# Nanobody replacements against an archease-like protein

The target is the archease-like protein from Thalassiosirophycidae.

Target sequence: MEPSSDKQQQRQITDEATPTQTTTNATTKINKQIQQSNPGVPPQGAQFEYLNHPADIILHSWGTDLPSSLCNIALCMFGYITSLESISTNEAESNEHGSHMVAEGHDMRSLVYSFLDEWLYNFHAFDFVANAITIEEINLDKWTVVSSGKGEVMDISRHPQGMEVKAITYSGMRIDEKEGRVDIYVVVDI

Starting nanobody, numbered sequentially along the chain: QVQLQESGGGLVQAGGSLRLSCAASGNTSGIPEVGWYRQAPGKERELVASITSGGSTNYADSVKGRFTISRDNAKNTVYLQMNSLKPEDTAVYYCAAFALEPVDPESPDFLPKDYWGQGTQVTVSS

Structure prediction before any mutation:
């Protein structure tokens, strides 16, 4: 029987063992600084930026691979909310609010959506802002991402307020993958 | 609506320089990215350089180190400085703006809408 290249249902597994899960970790941190970029201005050396949109804002991150670009898109979102360079590492708050973040989707776009939405929900619930994100596990066969973060609970007396991020959207979402570079574009509702 | 007006093309000797300008008018405040493309006879249109509203740039390998894209936000103009020109740089150069527009006037959804200039000829003679 010939191997089918045809994806008849949702996904068809070929006879070739295709690795669909990576165990490669990625960690990205934005260090605290005395002299800080304002919210909505990327820190020097950050692998993300904010792009014009007619109504909202586009978060744009990049990295050498998918895990690193995911770290950077989460940091991009938090950098719009406050100054990442104002955030210290509080180990207790990080352990309580920043560990074992699980996101699940059914394709690349829904996985990226879910990943950001989990972190945004966590912020809305606990005011936790991560200045360091670790991708612990990615499974591109099951479309899951496990991540964690270090940072602290945001306090308006200590951390500058940026813009509210109300929701992650699918509008204009784009993931461009090429050798040695992954770019992620996400419009967030503000 | 966005309108793009290119200028600066022409005939130049190999090793020379040109600066292309792309002036944008209309509803330009929400445009995330602008780029320069080129098309030589018998070839497909290819990216030369792009610049985002955040300032990030991207260059084709064939022009790195020779061409520089830049932006003047006050003038709504994007420039392509072309140095050390070679005969293989001969092409029609197009400016493109990669805009987002609502699906309809009351929709919260936006779709890509690309705007292109009419193109400007660059001819590099040996």
């Amino acid at each position: 029987m010939e191997p089918s290249s045809d994806k008849q249902q949702q996904r068809q597994i070929t006879d070739e063992a295709t690795p669909t899960q990576t165990t490669t970790n990625a960690t990205t941190k934005i260090n605290k600084q005395i002299q800080q970029s304002n919210p909505g201005v990327p820190p020097q050396g950050a692998q993300f930026e904010y792009l014009n949109h007619p109504a909202d804002i586009i978060l744009h991150s990049w990295g050498t691979d998918l895990p690193s670009s995911l770290c950077n898109i989460a940091l991009c979102m938090f950098g719009y909310i406050t100054s990442l360079e104002s955030i210290s590492t509080n180990e207790a708050e990080s352990n309580e609010h920043g560990s074992h973040m699980v996101a699940e989707g059914h394709d690349m776009r829904s996985l990226v959506y879910s990943f950001l939405d989990e972190w945004l929900y966590n912020f809305h619930a606990f005011d936790f802002v991560a200045n360091a994100i670790t991708i612990e596990e990615i499974n591109l066969d099951k479309w899951t991402v496990v991540s964690s973060g270090k940072g602290e609970v945001m306090d308006i007396s200590r951390h500058p307020q940026g813009m509210e991020v109300k929701a992650i959207t699918y509008s204009g979402m784009r993931i461009d993958e090429k050798e040695g570079r992954v770019d992620i574009y996400v419009v967030v509702d503000i | 609506q966005v309108q793009l007006q290119e200028s600066g093309g022409g005939l130049v000797q190999a090793g020379g320089s040109l600066r292309l300008s792309c002036a944008a008018s209309g509803n330009t405040s929400g445009i995330p990215e602008v780029g320069w493309y080129r098309q030589a006879p018998g070839k497909e249109r290819e990216l030369v350089a792009s610049i985002t509203s955040g300032g990030s740039t991207n260059y084709a390998d064939s022009v790195k180190g020779r061409f520089t894209i830049s932006r003047d936000n006050a003038k709504n103009t994007v420039y392509l400085q072309m140095n050390s020109l070679k005969p293989e740089d001969t092409a029609v150069y197009y400016c493109a703006a990669f805009a987002l527009e609502p699906v309809d006037p009351e929709s919260p959804d936006f779709l890509p809408k690309d705007y292109w200039g009419q193109g400007t000829q660059v001819t590099v003679s040996s």

All structures and binding changes here come from computer evaluation of predicted interfaces, not from measurement.

## CDR3 and the target's H53 loop

Binder L100 and F110 both rest on target H53 and P54, and F110 also on A55. What does L100→A + F110→P do to the starting design, the first baseline?

Prediction: The mutant is a far poorer predicted binder, with no reliable placement on the target. Shrinking both hydrophobic side chains probably strips the loop of its cover.

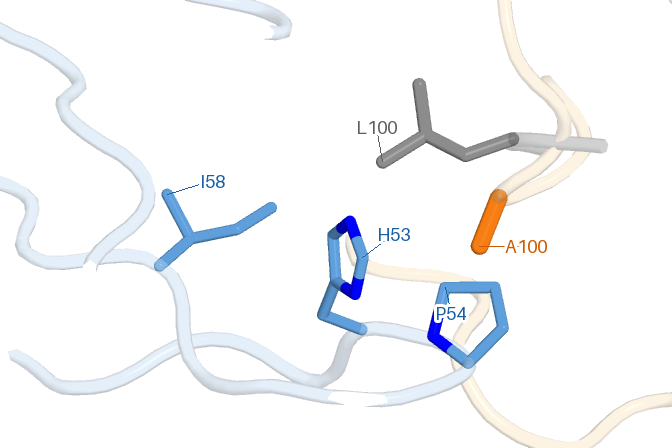
L100→A on the baseline pose near target H53, P54 and I58, with old side chains gray, new ones orange and target residues blue. Here and below, any dashes link polar atoms that lie close in one sampled model; the discussion ignores those that don't recur across predictions.

Binder G54, in CDR2, grazes target E49, Y50 and L51, while F110 covers the H53 loop. How does G54→L + F110→L fare?

Prediction: It is expected to hurt badly, and no convincing complex forms. Leucine may crowd the target strand at one site or fit the loop less well than a flat ring at the other.

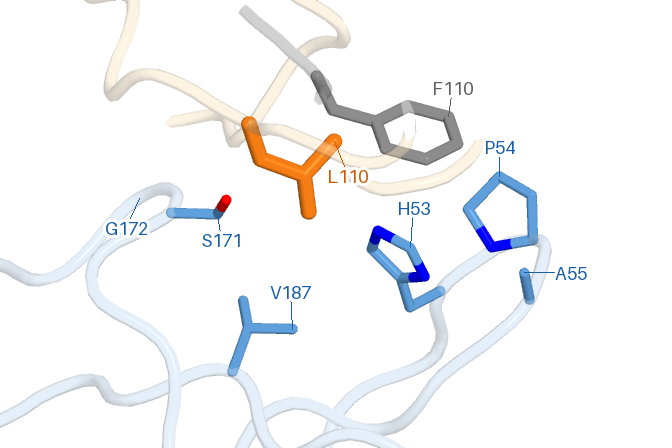
F110→L near target H53, P54 and A55.

Binder P32, in CDR1, lies against target L51 and I58, and L100 against H53 and P54. What follows from P32→V + L100→F?

Prediction: The pair is predicted to be neutral, so the baseline stays. V32 keeps only I58, while F100 reaches target H53, I58, G172 and V187. The nanobody shifts, gaining contacts with target W62, R181 and Y185 but losing hydrogen bonds to N52, so gains and losses may cancel.

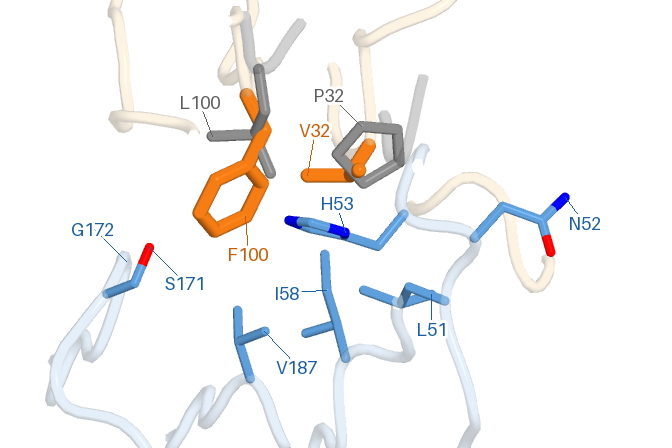
P32→V + L100→F near target L51, H53, I58 and V187.

Binder F98 has no consistent target contact, and L100 touches H53 and P54. What about F98→L + L100→F?

Prediction: This mutant is a better predicted binder and becomes the baseline. F100 keeps both contacts and adds target I58, G172 and V187, while L98 just brushes R174. Binder S29 loses its hydrogen bond to target N52. The larger ring plausibly fills a hydrophobic hollow, though neither replacement is tested alone.

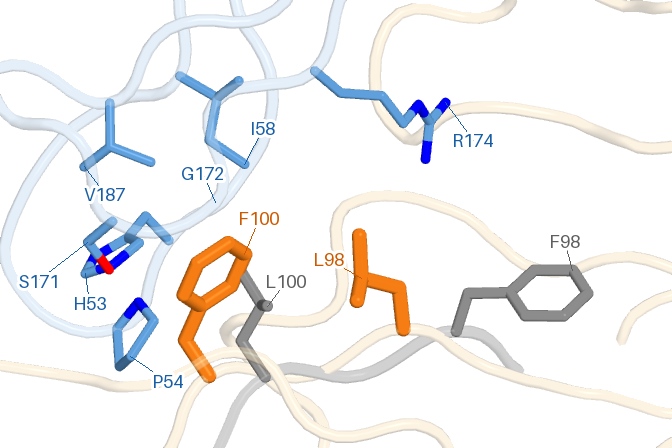
F98→L + L100→F near target H53, I58, R174 and V187.

## CDR2 and the aromatic rings of CDR3

Binder S56 hydrogen-bonds to target E49, and N58 skims K178. F100 occupies the hollow by I58, and F110 covers the H53 loop while its backbone bonds to target S171. What is the effect of S56→R + N58→I + F100→P + F110→Y?

Prediction: A much weaker binder is expected, with no dependable pose. Proline cannot reach as far as phenylalanine, but any of the four replacements could contribute.

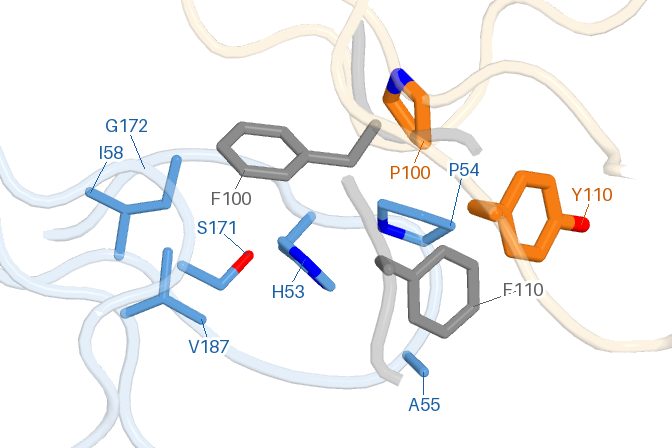
F100→P + F110→Y on the baseline pose near target H53, P54 and I58.

Binder G54 lies lightly along target E49 to L51, and F110 against H53 to A55. How does G54→Y + F110→D compare?

Prediction: It is predicted to be strongly deleterious, leaving the binding position uncertain. Aspartate puts a charge against largely nonpolar surface, and tyrosine may be too large beside the strand.

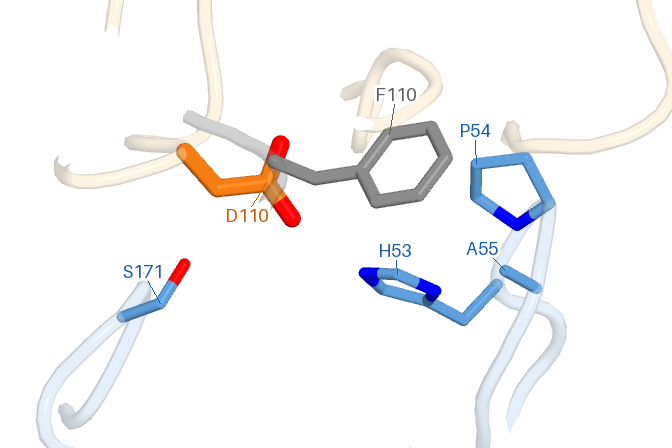
F110→D on the baseline pose near target H53, P54 and A55.

Binder F100 contacts target H53, P54, I58, G172 and V187, while L111 only grazes S171. Does F100→Y + L111→D help or hurt?

Prediction: It is expected to hurt. Y100 retains H53, P54 and I58 but loses G172 and V187, and D111 makes no lasting contact. The added hydroxyl may suit the hollow poorly, although the aspartate could share responsibility.

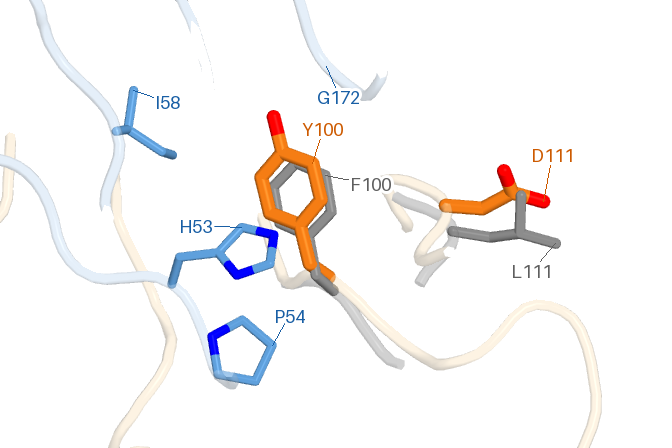
F100→Y + L111→D near target H53, I58 and G172, with the baseline overlaid on the mutant's pose.

With binder G54 beside target E49 to L51 and F100 reaching I58 and V187, what comes of G54→R + F100→I?

Prediction: The result is a far poorer predicted binder that finds no settled pose. Isoleucine is hydrophobic but shorter and branched, so shape may matter at 100. Arginine's bulk at 54 is another possible cause.

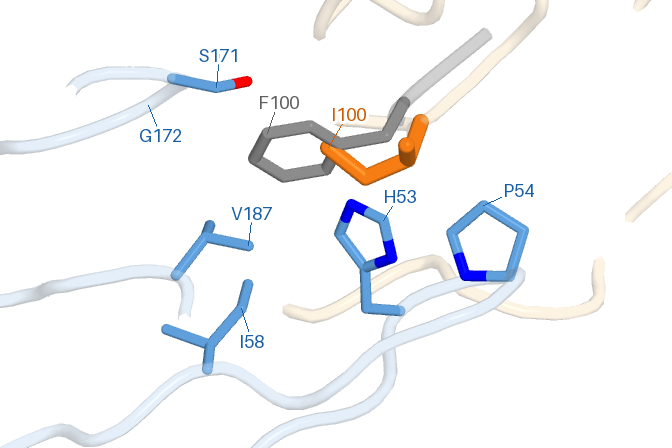
F100→I on the baseline pose near target H53, I58 and V187.

Binder S53 touches target N52 and hydrogen-bonds to its backbone, and F100 sits in the hollow. What does S53→Y + F100→Q do?

Prediction: It is expected to hurt severely, and the complex cannot be placed with confidence. Tyrosine probably cannot reproduce serine's short-range bond, and glutamine brings a polar amide among nonpolar side chains.

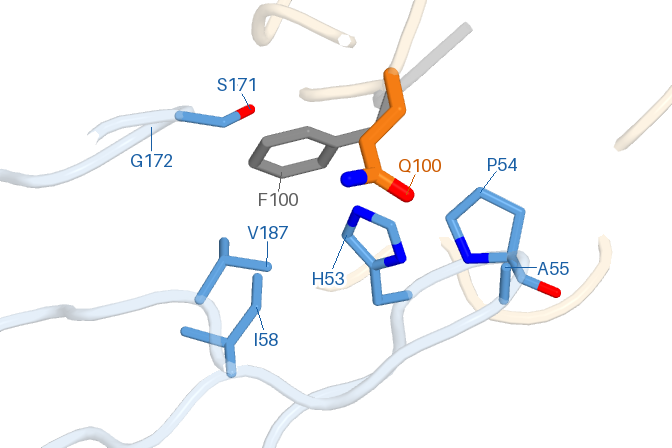
F100→Q on the baseline pose near target H53, I58 and V187.

## CDR1 and the neighbouring loops

Binder E33 forms a salt bridge with target R174, and F110 covers H53, P54 and A55. How does E33→Q + F110→T fare?

Prediction: A weaker binder is expected. In a shifted pose, Q33 hydrogen-bonds to target Y185. T110 bonds to H53 and, through its backbone, to S171 and G172, but leaves P54 and A55. The new bonds apparently do not make up for the lost ring, salt bridge and CDR2 contacts with target L51 and N52.

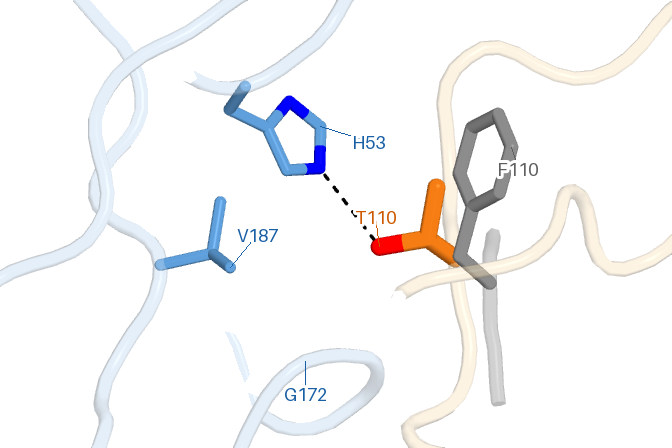
F110→T near target H53, G172 and V187, with the baseline overlaid on the mutant's pose.

Binder G30 skims target N52, H53 and P54, and S56 bonds to E49. What follows from G30→N + S56→L?

Prediction: The pair is predicted to be highly deleterious, with no trustworthy pose. Leucine's side chain cannot hydrogen-bond to the glutamate, and the part played by asparagine is unclear.

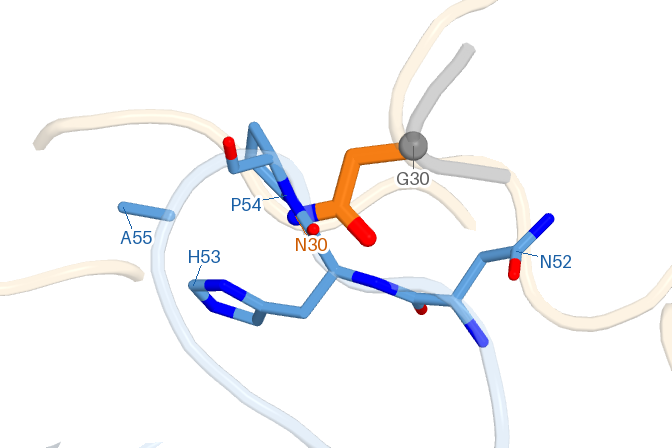
G30→N on the baseline pose near target N52, H53 and P54.

Binder G30 borders the H53 loop, and E33 pairs with target R174. What about G30→Y + E33→D?

Prediction: This is a poorer predicted binder. Y30 gains target P54, but the pose moves and binder contacts at 32, 52 and 53 are lost. The shorter D33 bonds to target Y185 in place of R174 and lies near target D183, where like charges probably repel.

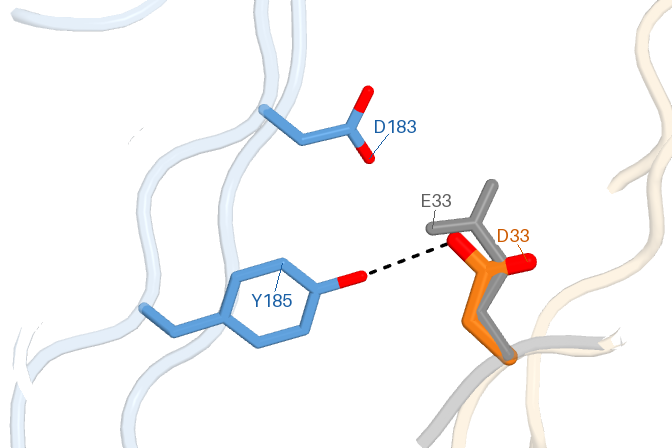
E33→D near target D183 and Y185, with the baseline overlaid on the mutant's pose.

## The E49 strand and the hollow by I58

Binder G54 makes slight contact with target E49 to L51, while F100 spans H53 to V187. What is the effect of G54→I + F100→S?

Prediction: The mutant is expected to be a much weaker binder and has no well-defined pose. Serine would leave the hollow largely empty, which makes isoleucine's own effect hard to judge.

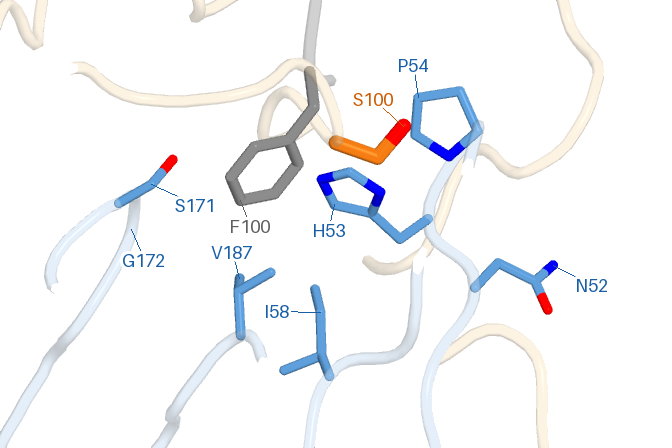
F100→S on the baseline pose near target H53, I58 and V187.

Binder G55, L98 and L111 lightly touch target E49, R174 and S171 respectively, and F100 fills the hollow. How does G55→L + L98→E + F100→Q + L111→G compare?

Prediction: It is expected to hurt greatly, and no credible complex emerges. Glutamate might have paired with R174, but three hydrophobic CDR3 side chains vanish together, probably costing too much packing.

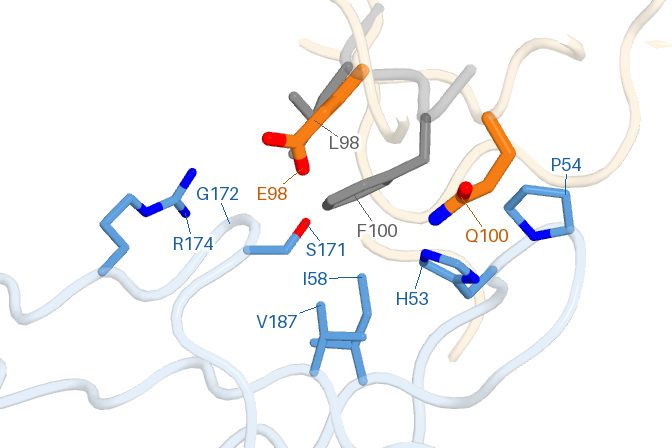
L98→E + F100→Q on the baseline pose near target I58, R174 and V187.

Binder S56 bonds to target E49, and N58 brushes K178. Does S56→N + N58→Y help or hurt?

Prediction: It is predicted to be deleterious. N56 rests on target W62 and gives up the E49 bond, while Y58 still only brushes K178. Serine's small hydroxyl seems better placed for this glutamate.

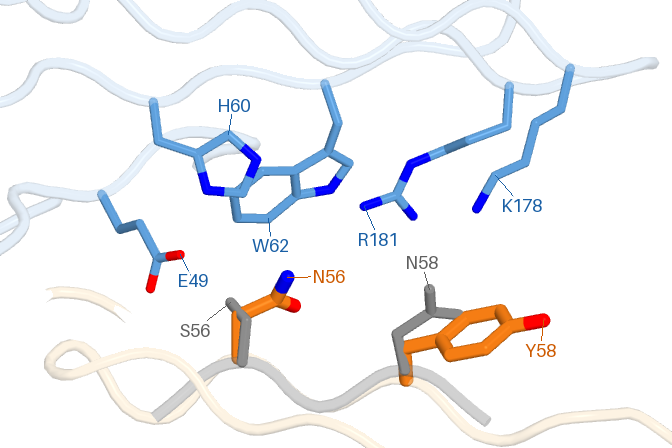
S56→N + N58→Y near target E49, W62 and K178.

## CDR1 and the target's strands

Binder S29 now only grazes target N52, and P32 lies on L51 and I58. What does S29→F + P32→V do?

Prediction: A stronger binder is expected, and both replacements join the baseline. F29 has no steady contact, and V32 keeps only L51. The nanobody shifts: E33 trades target R174 for a hydrogen bond to Y185, T52 moves from L51 onto E49, N58 meets R181, and S53 loses its bond to N52. The replaced residues' own contacts do not explain the gain, which may come from this repositioning.

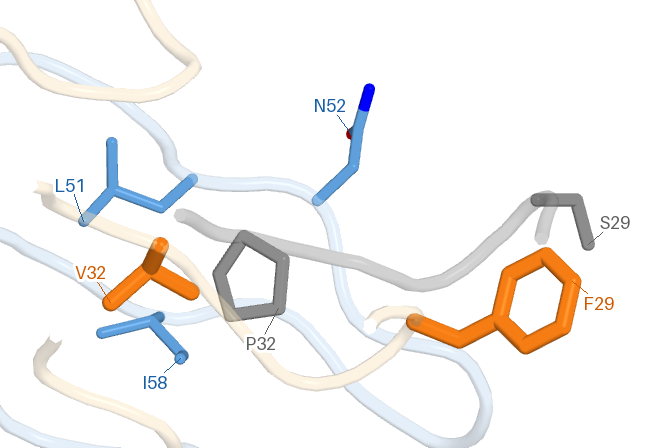
S29→F + P32→V near target L51, N52 and I58.

In this baseline, binder N58 touches and hydrogen-bonds to target R181, and L98 leans on Y185. What comes of N58→I + L98→P?

Prediction: The mutant is a far poorer predicted binder, without a reliable pose. Isoleucine removes the hydrogen-bonding amide, and proline may distort the base of CDR3 as well as giving up leucine's packing.

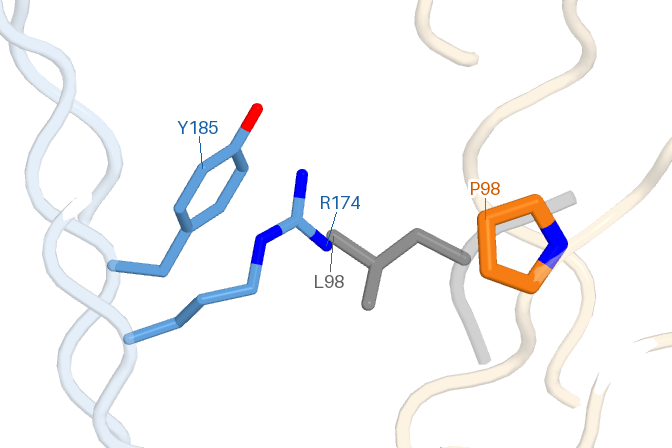
L98→P near target R174 and Y185.

Binder G30 skims target H53, G54 skims E49 and L51, P108 skims D56, and L111 rests on S171. How does G30→S + G54→T + P108→D + L111→E fare?

Prediction: The set is predicted to be beneficial and becomes the baseline. T54 hydrogen-bonds to target E49 and touches L51, while S30, D108 and E111 make little or no contact. Threonine's hydroxyl and methyl suit this acidic and hydrophobic pair of neighbours, making it a plausible contributor, though its effect is not isolated.

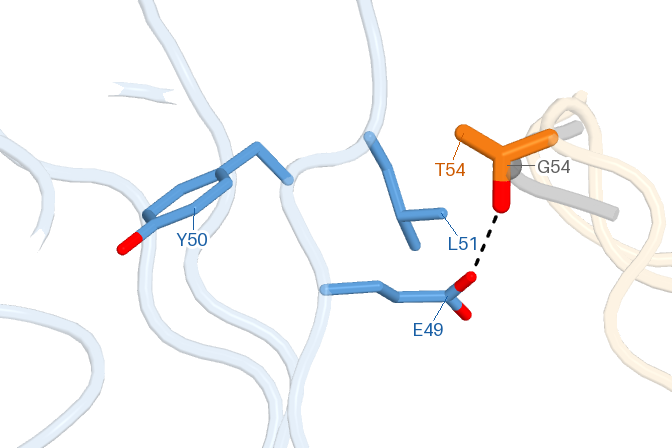
G54→T near target E49, Y50 and L51.

## What the target wants from a binder

The best design carries S29→F + G30→S + P32→V + G54→T + F98→L + L100→F + P108→D + L111→E. It is a far better predicted binder than the start, with a confidently modelled interface.

Final sequence: QVQLQESGGGLVQAGGSLRLSCAASGNTFSIVEVGWYRQAPGKERELVASITSTGSTNYADSVKGRFTISRDNAKNTVYLQMNSLKPEDTAVYYCAALAFEPVDPESDDFEPKDYWGQGTQVTVSS

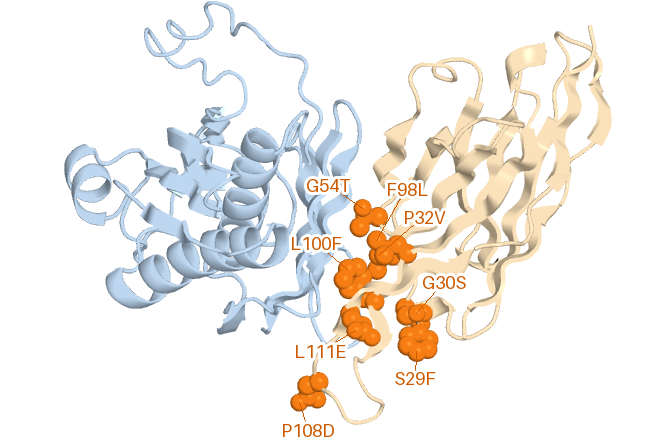
The final complex, with the target pale blue, the binder pale orange and side chains that differ from the start as orange spheres.

The predictions favor phenylalanine at binder position 100, against target I58, G172, Y185 and V187, and at 110, covering H53 while its backbone bonds to S171 and G172. In CDR2 they favor small hydroxyl side chains, with T52, T54 and S56 all bonding to target E49. Binder V32 and T54 cover target L51, L98 and E33 meet Y185, and N58 meets R181. At the edge, binder D114 forms a salt bridge with target R174, P112 rests on the same arginine, and framework L47 touches target K178.

The predictions disfavor replacing either phenylalanine, placing large side chains at 54, removing the hydroxyl at 56, and putting proline at 98 or aspartate at 33. Every mutant combines replacements, so these preferences for single positions remain inferences.